Side-chain substitutions in a minibinder against a RelE/ParE family toxin

The target is a type II toxin-antitoxin system RelE/ParE family toxin from Chloroflexota, or possibly one domain of it: MTAFQLKIDASVRKRFRHIHPKHAAQIVRRLRMLKTDPRPHNSIKLKGTKSAYRLTAGEYRILYEIDYDAHVVTVFRIMHRGEGY

The starting design is a minibinder of 92 residues: SDQELLEEFKEVVLLYLDIQFGGPDAGELAGEYVREQVEEYKERLAGIETKEEARKLVRELFKFLSEEVPEYYPPEAARETLEEFEKILDEQ

Backbone model:
């Protein structure tokens, strides 16, 4: 399987700096997985989108989009599980 | 296996550092000296081949961060972050 390049939006980097350290590590473990498997078994496609997905990492959800042609996964949002979309 | 856990630990810590200290607004977190030192730590970590050496290096890194970036890494936050990463090395 060809590895994917991971791109992290600026807004996500800012959000990440305010996430409790315990949760930040959990999120990064999941992000690492996306580089080799952008659709792990627990990833859910977001309704109304062509290529956006969500993945749970502890108390957080990672929202990302897959560009198969470019081999890029773009993380565009990180949110606490209690938040809306 | 120990080798698989080591590789996961290295990849997770390297990715964490890329997210925190990379990107166009990383200067809000740390100045040029700290960012250059973080890059050197990343290079050293990538070359490590044992769990014991990796743990020692990342402990050194978070001590450095707590000293140079105390507003983001006060000792307690640095310790908690380090402890979460070290759990990877202790998994089965």
């Amino acid at each position: 399987m060809t590895a994917f390049q991971l791109k992290i939006d600026a807004s996500v980097r800012k959000r990440f700096r305010h996430i409790h350290p315990k949760h930040a590590a959990q999120i990064v473990r999941r992000l690492r997985m996306l580089k080799t498997d952008p659709r792990p078994h627990n990833s859910i496609k977001l309704k109304g989108t062509k290529s956006a997905y969500r993945l749970t990492a502890g108390e957080y959800r990672i929202l990302y989009e897959i560009d198969y042609d470019a081999h890029v996964v773009t993380v565009f949002r990180i949110m606490h599980r209690g938040e809306g979309y | 296996s120990d080798q698989e856990l080591l590789e996961e630990f290295k990849e997770v810590v390297l990715l964490y550092l890329d997210i925190q200290f990379g990107g166009p607004d990383a200067g809000e977190l740390a100045g040029e000296y700290v960012r250059e030192q973080v890059e050197e730590y990343k290079e050293r970590l990538a070359g490590i081949e044992t769990k014991e050496e990796a743990r020692k290096l990342v402990r050194e890194l978070f001590k450095f961060l707590s000293e140079e970036v105390p507003e983001y890494y006060p000792p307690e936050a640095a310790r908690e972050t380090l402890e979460e990463f070290e759990k990877i090395l202790d998994e089965q």

The site is a largely helical face of the target. It combines nonpolar residues (F16, P21, A24, A25, V28 and L31, with L6 and I8 from a strand) with basic ones (R13, R17, K22, R29 and R32). The binder meets it with helix 1, the following loop and helix 4. All structures and binding changes described here come from computation, not from laboratory measurement. Each variant is built on, and compared with, the current lead, which is initially the starting design.

The first variant combines L15→Q, E80→H and I88→M, and its predicted engagement of the target is reduced. Binder L15, in helix 1, lies against target L6, V28, L31 and R32, whereas glutamine keeps only V28. In helix 4, H80 gains contact with target K22, and M88 meets target R29 as isoleucine did. A polar amide in a nonpolar patch is the likeliest cause, although the substitutions are not separated.

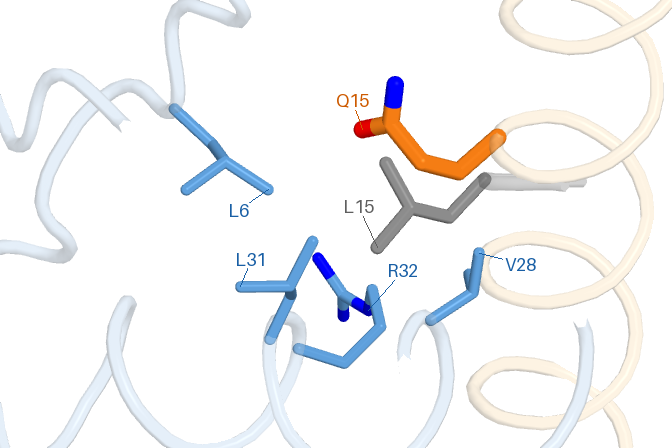
Binder L15→Q beside target L6, V28, L31 and R32, with the old side chain gray, the new one orange and target residues blue. Only one of the repeated predictions is pictured each time, with dashes for its possible hydrogen bonds; the text counts only contacts that most of the models share.

Following Y16→I and F85→Q, the binder is expected to bind far less tightly. Y16, in helix 1, rests on target F16 and V28; isoleucine keeps V28 but exchanges F16 for A25. In helix 4, F85 covers target A25, which glutamine only grazes. Removing both aromatic rings plausibly leaves this nonpolar surface poorly covered.

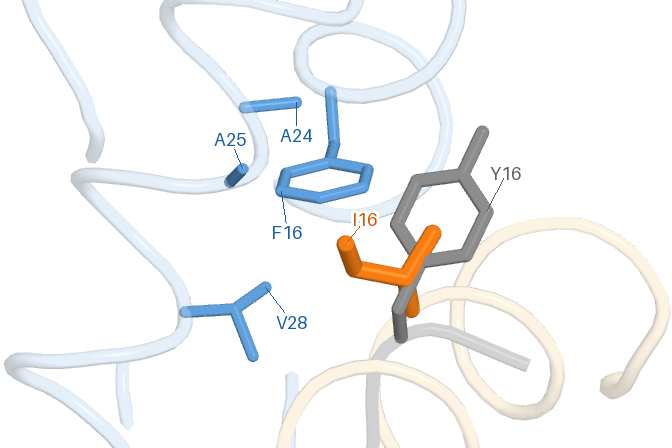
Binder Y16→I with target F16, A24, A25 and V28.

With Y16→V, I19→Q and D25→Q, predicted binding deteriorates sharply. In the lead, binder Y16 and I19 both touch target F16, I19 also makes a backbone hydrogen bond to target R13, and loop residue D25 pairs with target R17. The variant cannot be placed reliably on the target, so its contacts are unknown. Shrinking one hydrophobic side chain and making another polar may undermine the center of the interface.

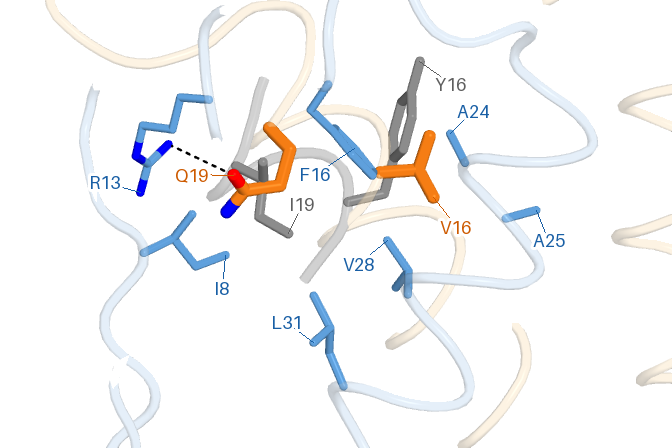
Binder I19→Q and Y16→V among target I8, R13, F16, A24, A25, V28 and L31.

The substitutions E11→Q, A26→E and T81→S move predicted binding in neither direction. Q11, in helix 1, still touches target R32 but loses the salt bridge, while binder E8 switches from target R29 to R32, perhaps compensating. In helix 4, S81 hydrogen-bonds to the backbone of target P21, which threonine only brushed. Loop position 26 stays marginal to target R17. The starting design remains the lead.

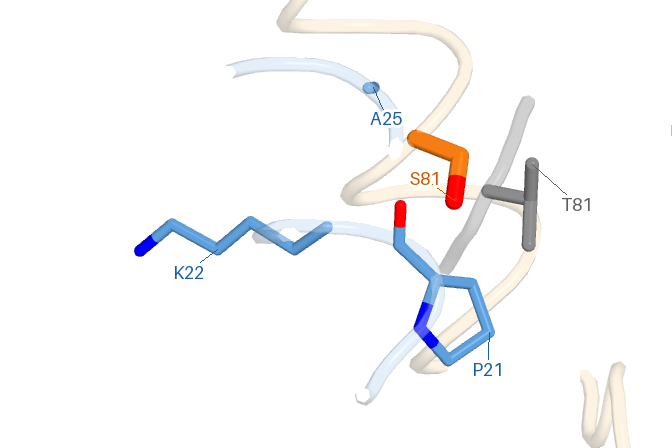
Binder T81→S near target P21, K22 and A25.

Introduced together in the loop after helix 1, E28→K and L29→A are a neutral change for modelled binding. Both original residues only skim target R17. K28 makes no lasting contact, while A29 settles against the arginine. The tolerated charge reversal suggests that position 28 is peripheral, and neither substitution is kept.

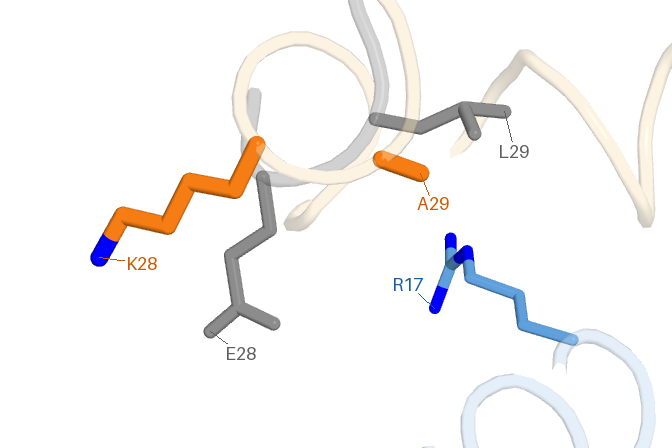
Binder L29→A and E28→K beside target R17.

The pair L29→I and A77→V is predicted to be favorable. Binder I29 lies against target R17 more fully than leucine did, while position 77, in helix 4, remains at the fringe of target P21. A branched side chain may suit the aliphatic stem of arginine, but A29 also gained this contact without net benefit, so the contacts do not fully explain the result. This variant becomes the current lead.

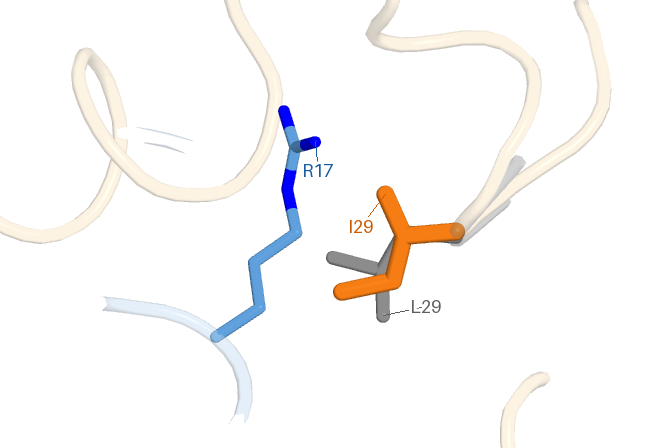
Binder L29→I beside target R17.

With E11→Q and T81→W, computed engagement is comparable to that of the current lead. Q11 again gives up the salt bridge to target R32. Binder T81 touches target P21, and tryptophan extends over A24 and A25 as well, but binder F85 loses its own contact with A25. The larger ring may simply take over surface that was already covered. The lead is unchanged.

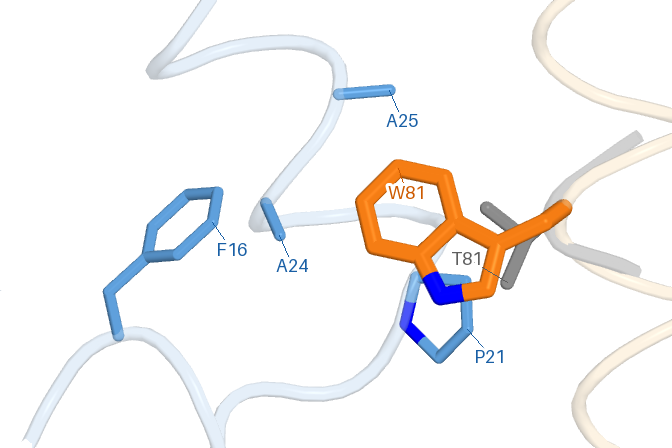
Binder T81→W with target F16, P21, A24 and A25.

After L15→Q, D25→Y and F85→S, the binder is predicted to hold the target much more weakly. Q15 once more retains only target V28, and S85 no longer reaches target A25. Y25 trades the salt bridge to target R17 for contact with A10, and the backbone hydrogen bonds from binder Q20 and G22 to R17 disappear. Polar replacements at 15 and 85 have now each accompanied repeated losses, consistent with a need for nonpolar bulk.

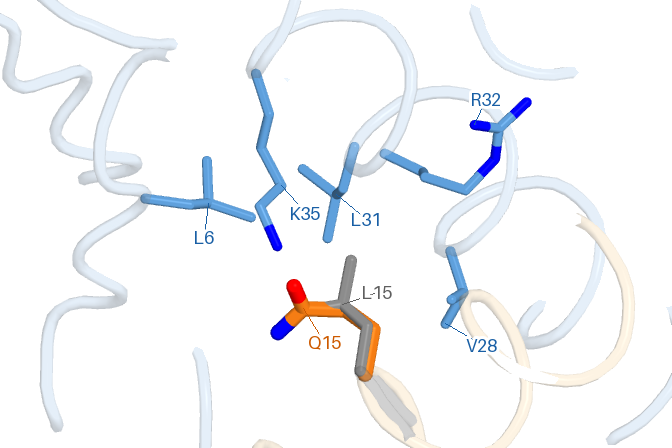
Binder L15→Q with target L6, V28, L31, R32 and K35.

For E8→D with Y72→E, modelled binding declines. In helix 1, the shorter D8 keeps the salt bridge to target R29 and forms another with R32. Binder Y72, in a loop, lies against target R17 and H18, whereas glutamate makes no persistent contact. Position 72 is therefore the more likely source, and an added ion pair evidently does not guarantee a better prediction.

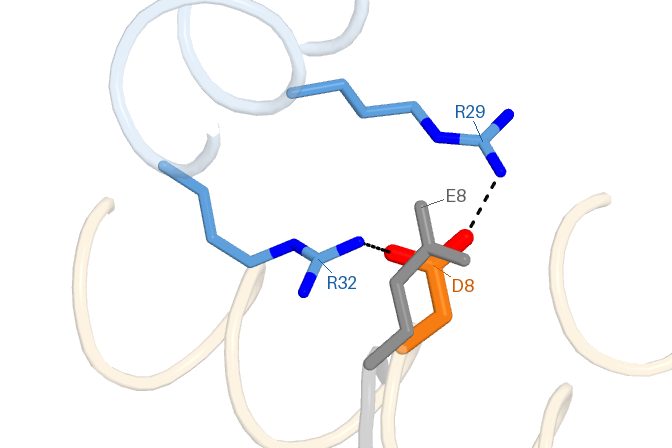
Binder E8→D with target R29 and R32.

The combination of E11→R, Y72→E and E91→I sends predicted binding steeply downward. R11 replaces a salt bridge with a positive charge close to target R32. Near the binder's C-terminus, I91 cannot preserve the salt bridge to target R29, and E72 only grazes target R17 and P21. Binder D25 also loses its pairing with R17. Since neutral glutamine was tolerated at 11, repulsion probably adds to the cost of the other changes.

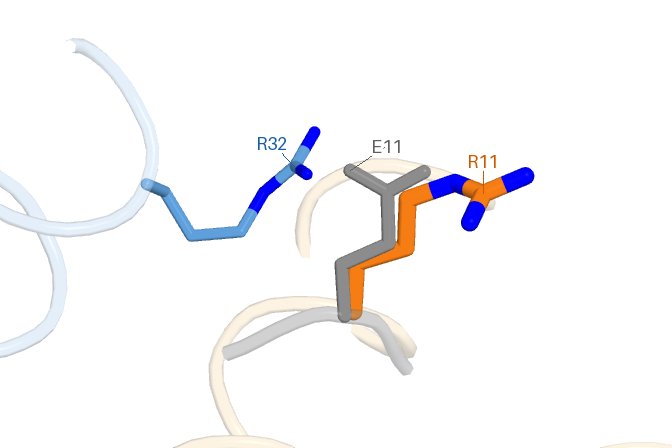
Binder E11→R beside target R32.

Together, V69→I, Y72→K and V77→A are an improvement for predicted binding. K72 replaces the tyrosine's contacts with a hydrogen bond to the backbone of target R17; a lysine can donate to a carbonyl oxygen even on a basic surface. Loop position 69 has no stable target contact before or after, and the restored A77 only skims target H20 and P21. Elsewhere, binder Y16 gains target A24 and A25, and binder V12 gains R32, while D25 loses its salt bridge to R17. The new hydrogen bond and closer seating of helix 1 are both plausible contributors, but no substitution is isolated. This variant becomes the current lead.

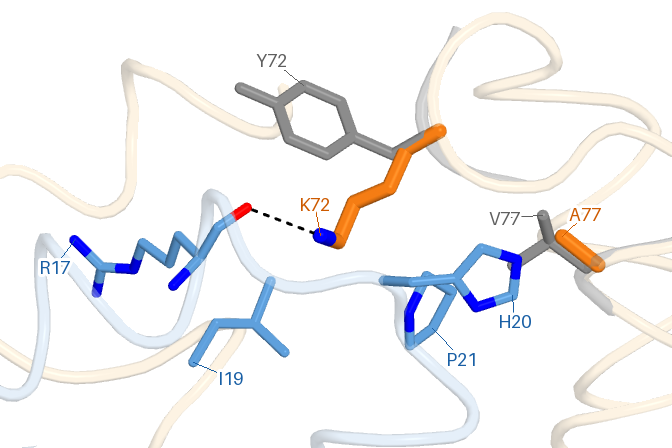
Binder Y72→K and V77→A near target R17, I19, H20 and P21, with the old binder laid onto the new pose.

The pair I19→K and E84→S is computed to be strongly unfavorable. Binder I19 sits against target I8 and F16. Lysine still reaches both, but brings its charge near target R13 and loses the backbone hydrogen bond to it. In helix 4, S84 gives up the glutamate's close contact with target K22 and its hydrogen bond to Q26. The binder shifts on the target, perhaps because both helices lose support.

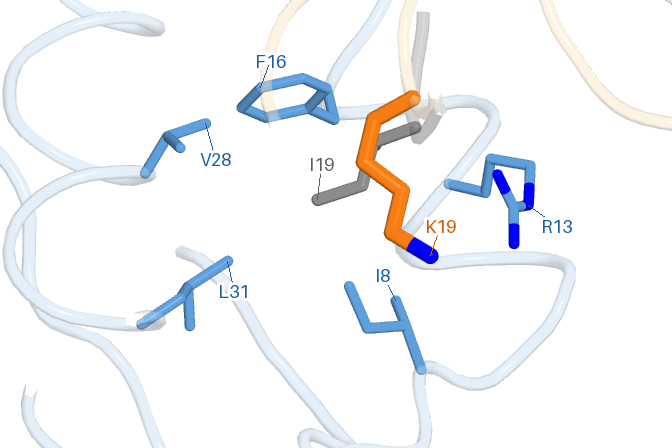
Binder I19→K among target I8, R13, F16, V28 and L31.

With Q20→L and K72→V, predicted engagement falls below that of the current lead. At the end of helix 1, L20 keeps the glutamine's contact with target F16 and backbone hydrogen bond to R17, and adds nonpolar contact with R17. Valine, however, cannot make the hydrogen bond of K72 and only brushes target P21. Binder E80 also loses its salt bridge to target K22, and T81 its contact there.

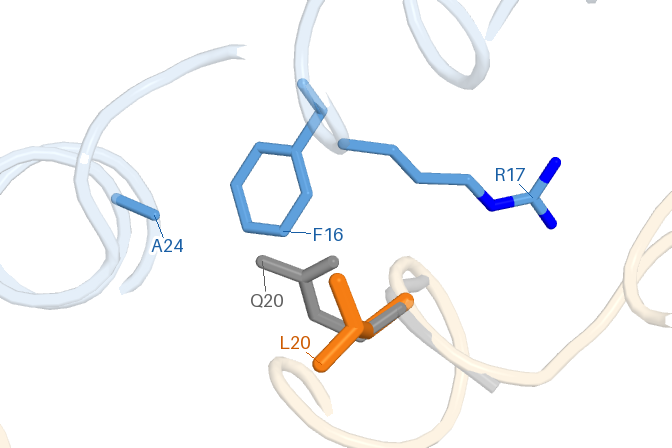
Binder Q20→L with target F16, R17 and A24.

Following Q20→L and K72→Y, the binder is expected to bind less tightly. L20 preserves the contacts of glutamine, but the restored Y72 only skirts target R17 and P21. The salt bridge from binder D25 to R17 returns, while the same links to target K22 are lost. Because this variant shares Q20→L with the previous one, the leucine cannot be distinguished from removal of the lysine as the cause.

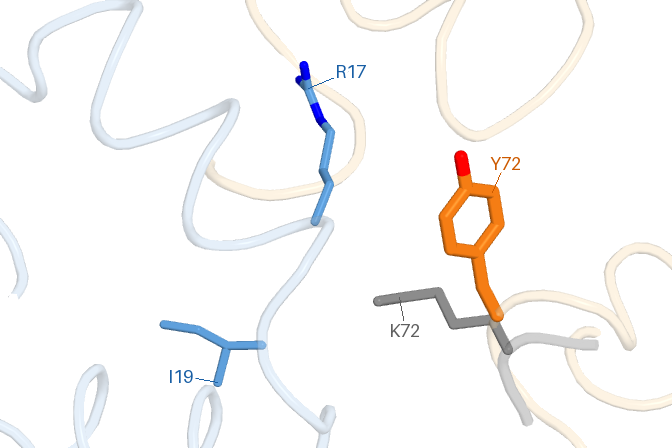
Binder K72→Y near target R17 and I19.

With L15→F, Y16→M and K72→E, computed binding deteriorates greatly. F15 keeps target L6, V28 and L31 and exchanges R32 for I8, while M16 adds target P21 to the tyrosine's contacts. E72 loses the hydrogen bond to target R17. Binder E8 also lets go of target R29 and R32, and binder I19 loses its backbone bond to R13. Hydrophobicity alone may not suffice if the new shapes disturb helix 1, although E72 could account for part of the loss.

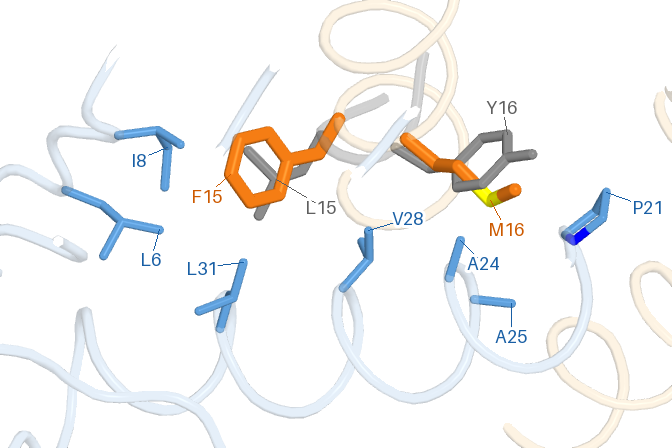
Binder Y16→M and L15→F among target L6, I8, P21, A24, A25, V28 and L31.

The substitutions Q20→F, K72→Y and I88→L shift predicted binding downward. F20 adds contact with target R17, and L88 meets target R29 as isoleucine did. Y72 lacks the lysine's hydrogen bond and lies only loosely by target R17 and H18. Binder Y16 loses target A24 and A25, and V12 moves from target R32 to V28. This undoes the seating that arrived with K72, which may explain the decline.

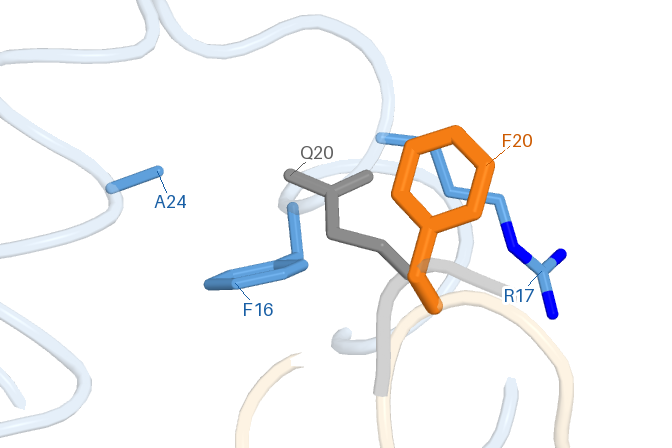
Binder Q20→F with target F16, R17 and A24.

The best design overall carries L29→I, V69→I and Y72→K, with position 77 back at alanine. It is predicted to bind better than the starting design, through a confidently modelled interface. Its sequence is: SDQELLEEFKEVVLLYLDIQFGGPDAGEIAGEYVREQVEEYKERLAGIETKEEARKLVRELFKFLSEEIPEKYPPEAARETLEEFEKILDEQ

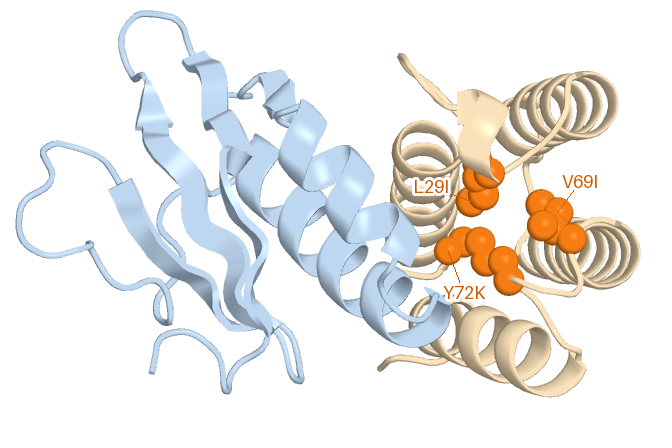
The final complex, with the target pale blue, the binder pale orange and side chains that differ from the start as orange spheres.

Because substitutions were always made in groups, the preferences at individual positions are inferences. The predictions favor a nonpolar core of the original shapes: binder L15 against target L6, V28 and L31, Y16 over A24, A25 and V28, I19 against I8 and F16, and F85 on A25. Every variant that replaces any of these fares worse, most by a wide margin.

Around that core, the predictions favor acidic binder residues at 8, 11 and 91 facing target R29 and R32, although glutamine is tolerated at 11, and E80 and E84 toward target K22 and Q26. Near target R17, they favor keeping binder Q20 and I29, with a lysine at 72 to reach the target backbone. Binder positions 26, 28 and 81 appear more permissive, and the D25 salt bridge appears dispensable. The changes to avoid are polar residues in the core, positive charge at 11 or 19 beside the target's arginines, and glutamate at 72.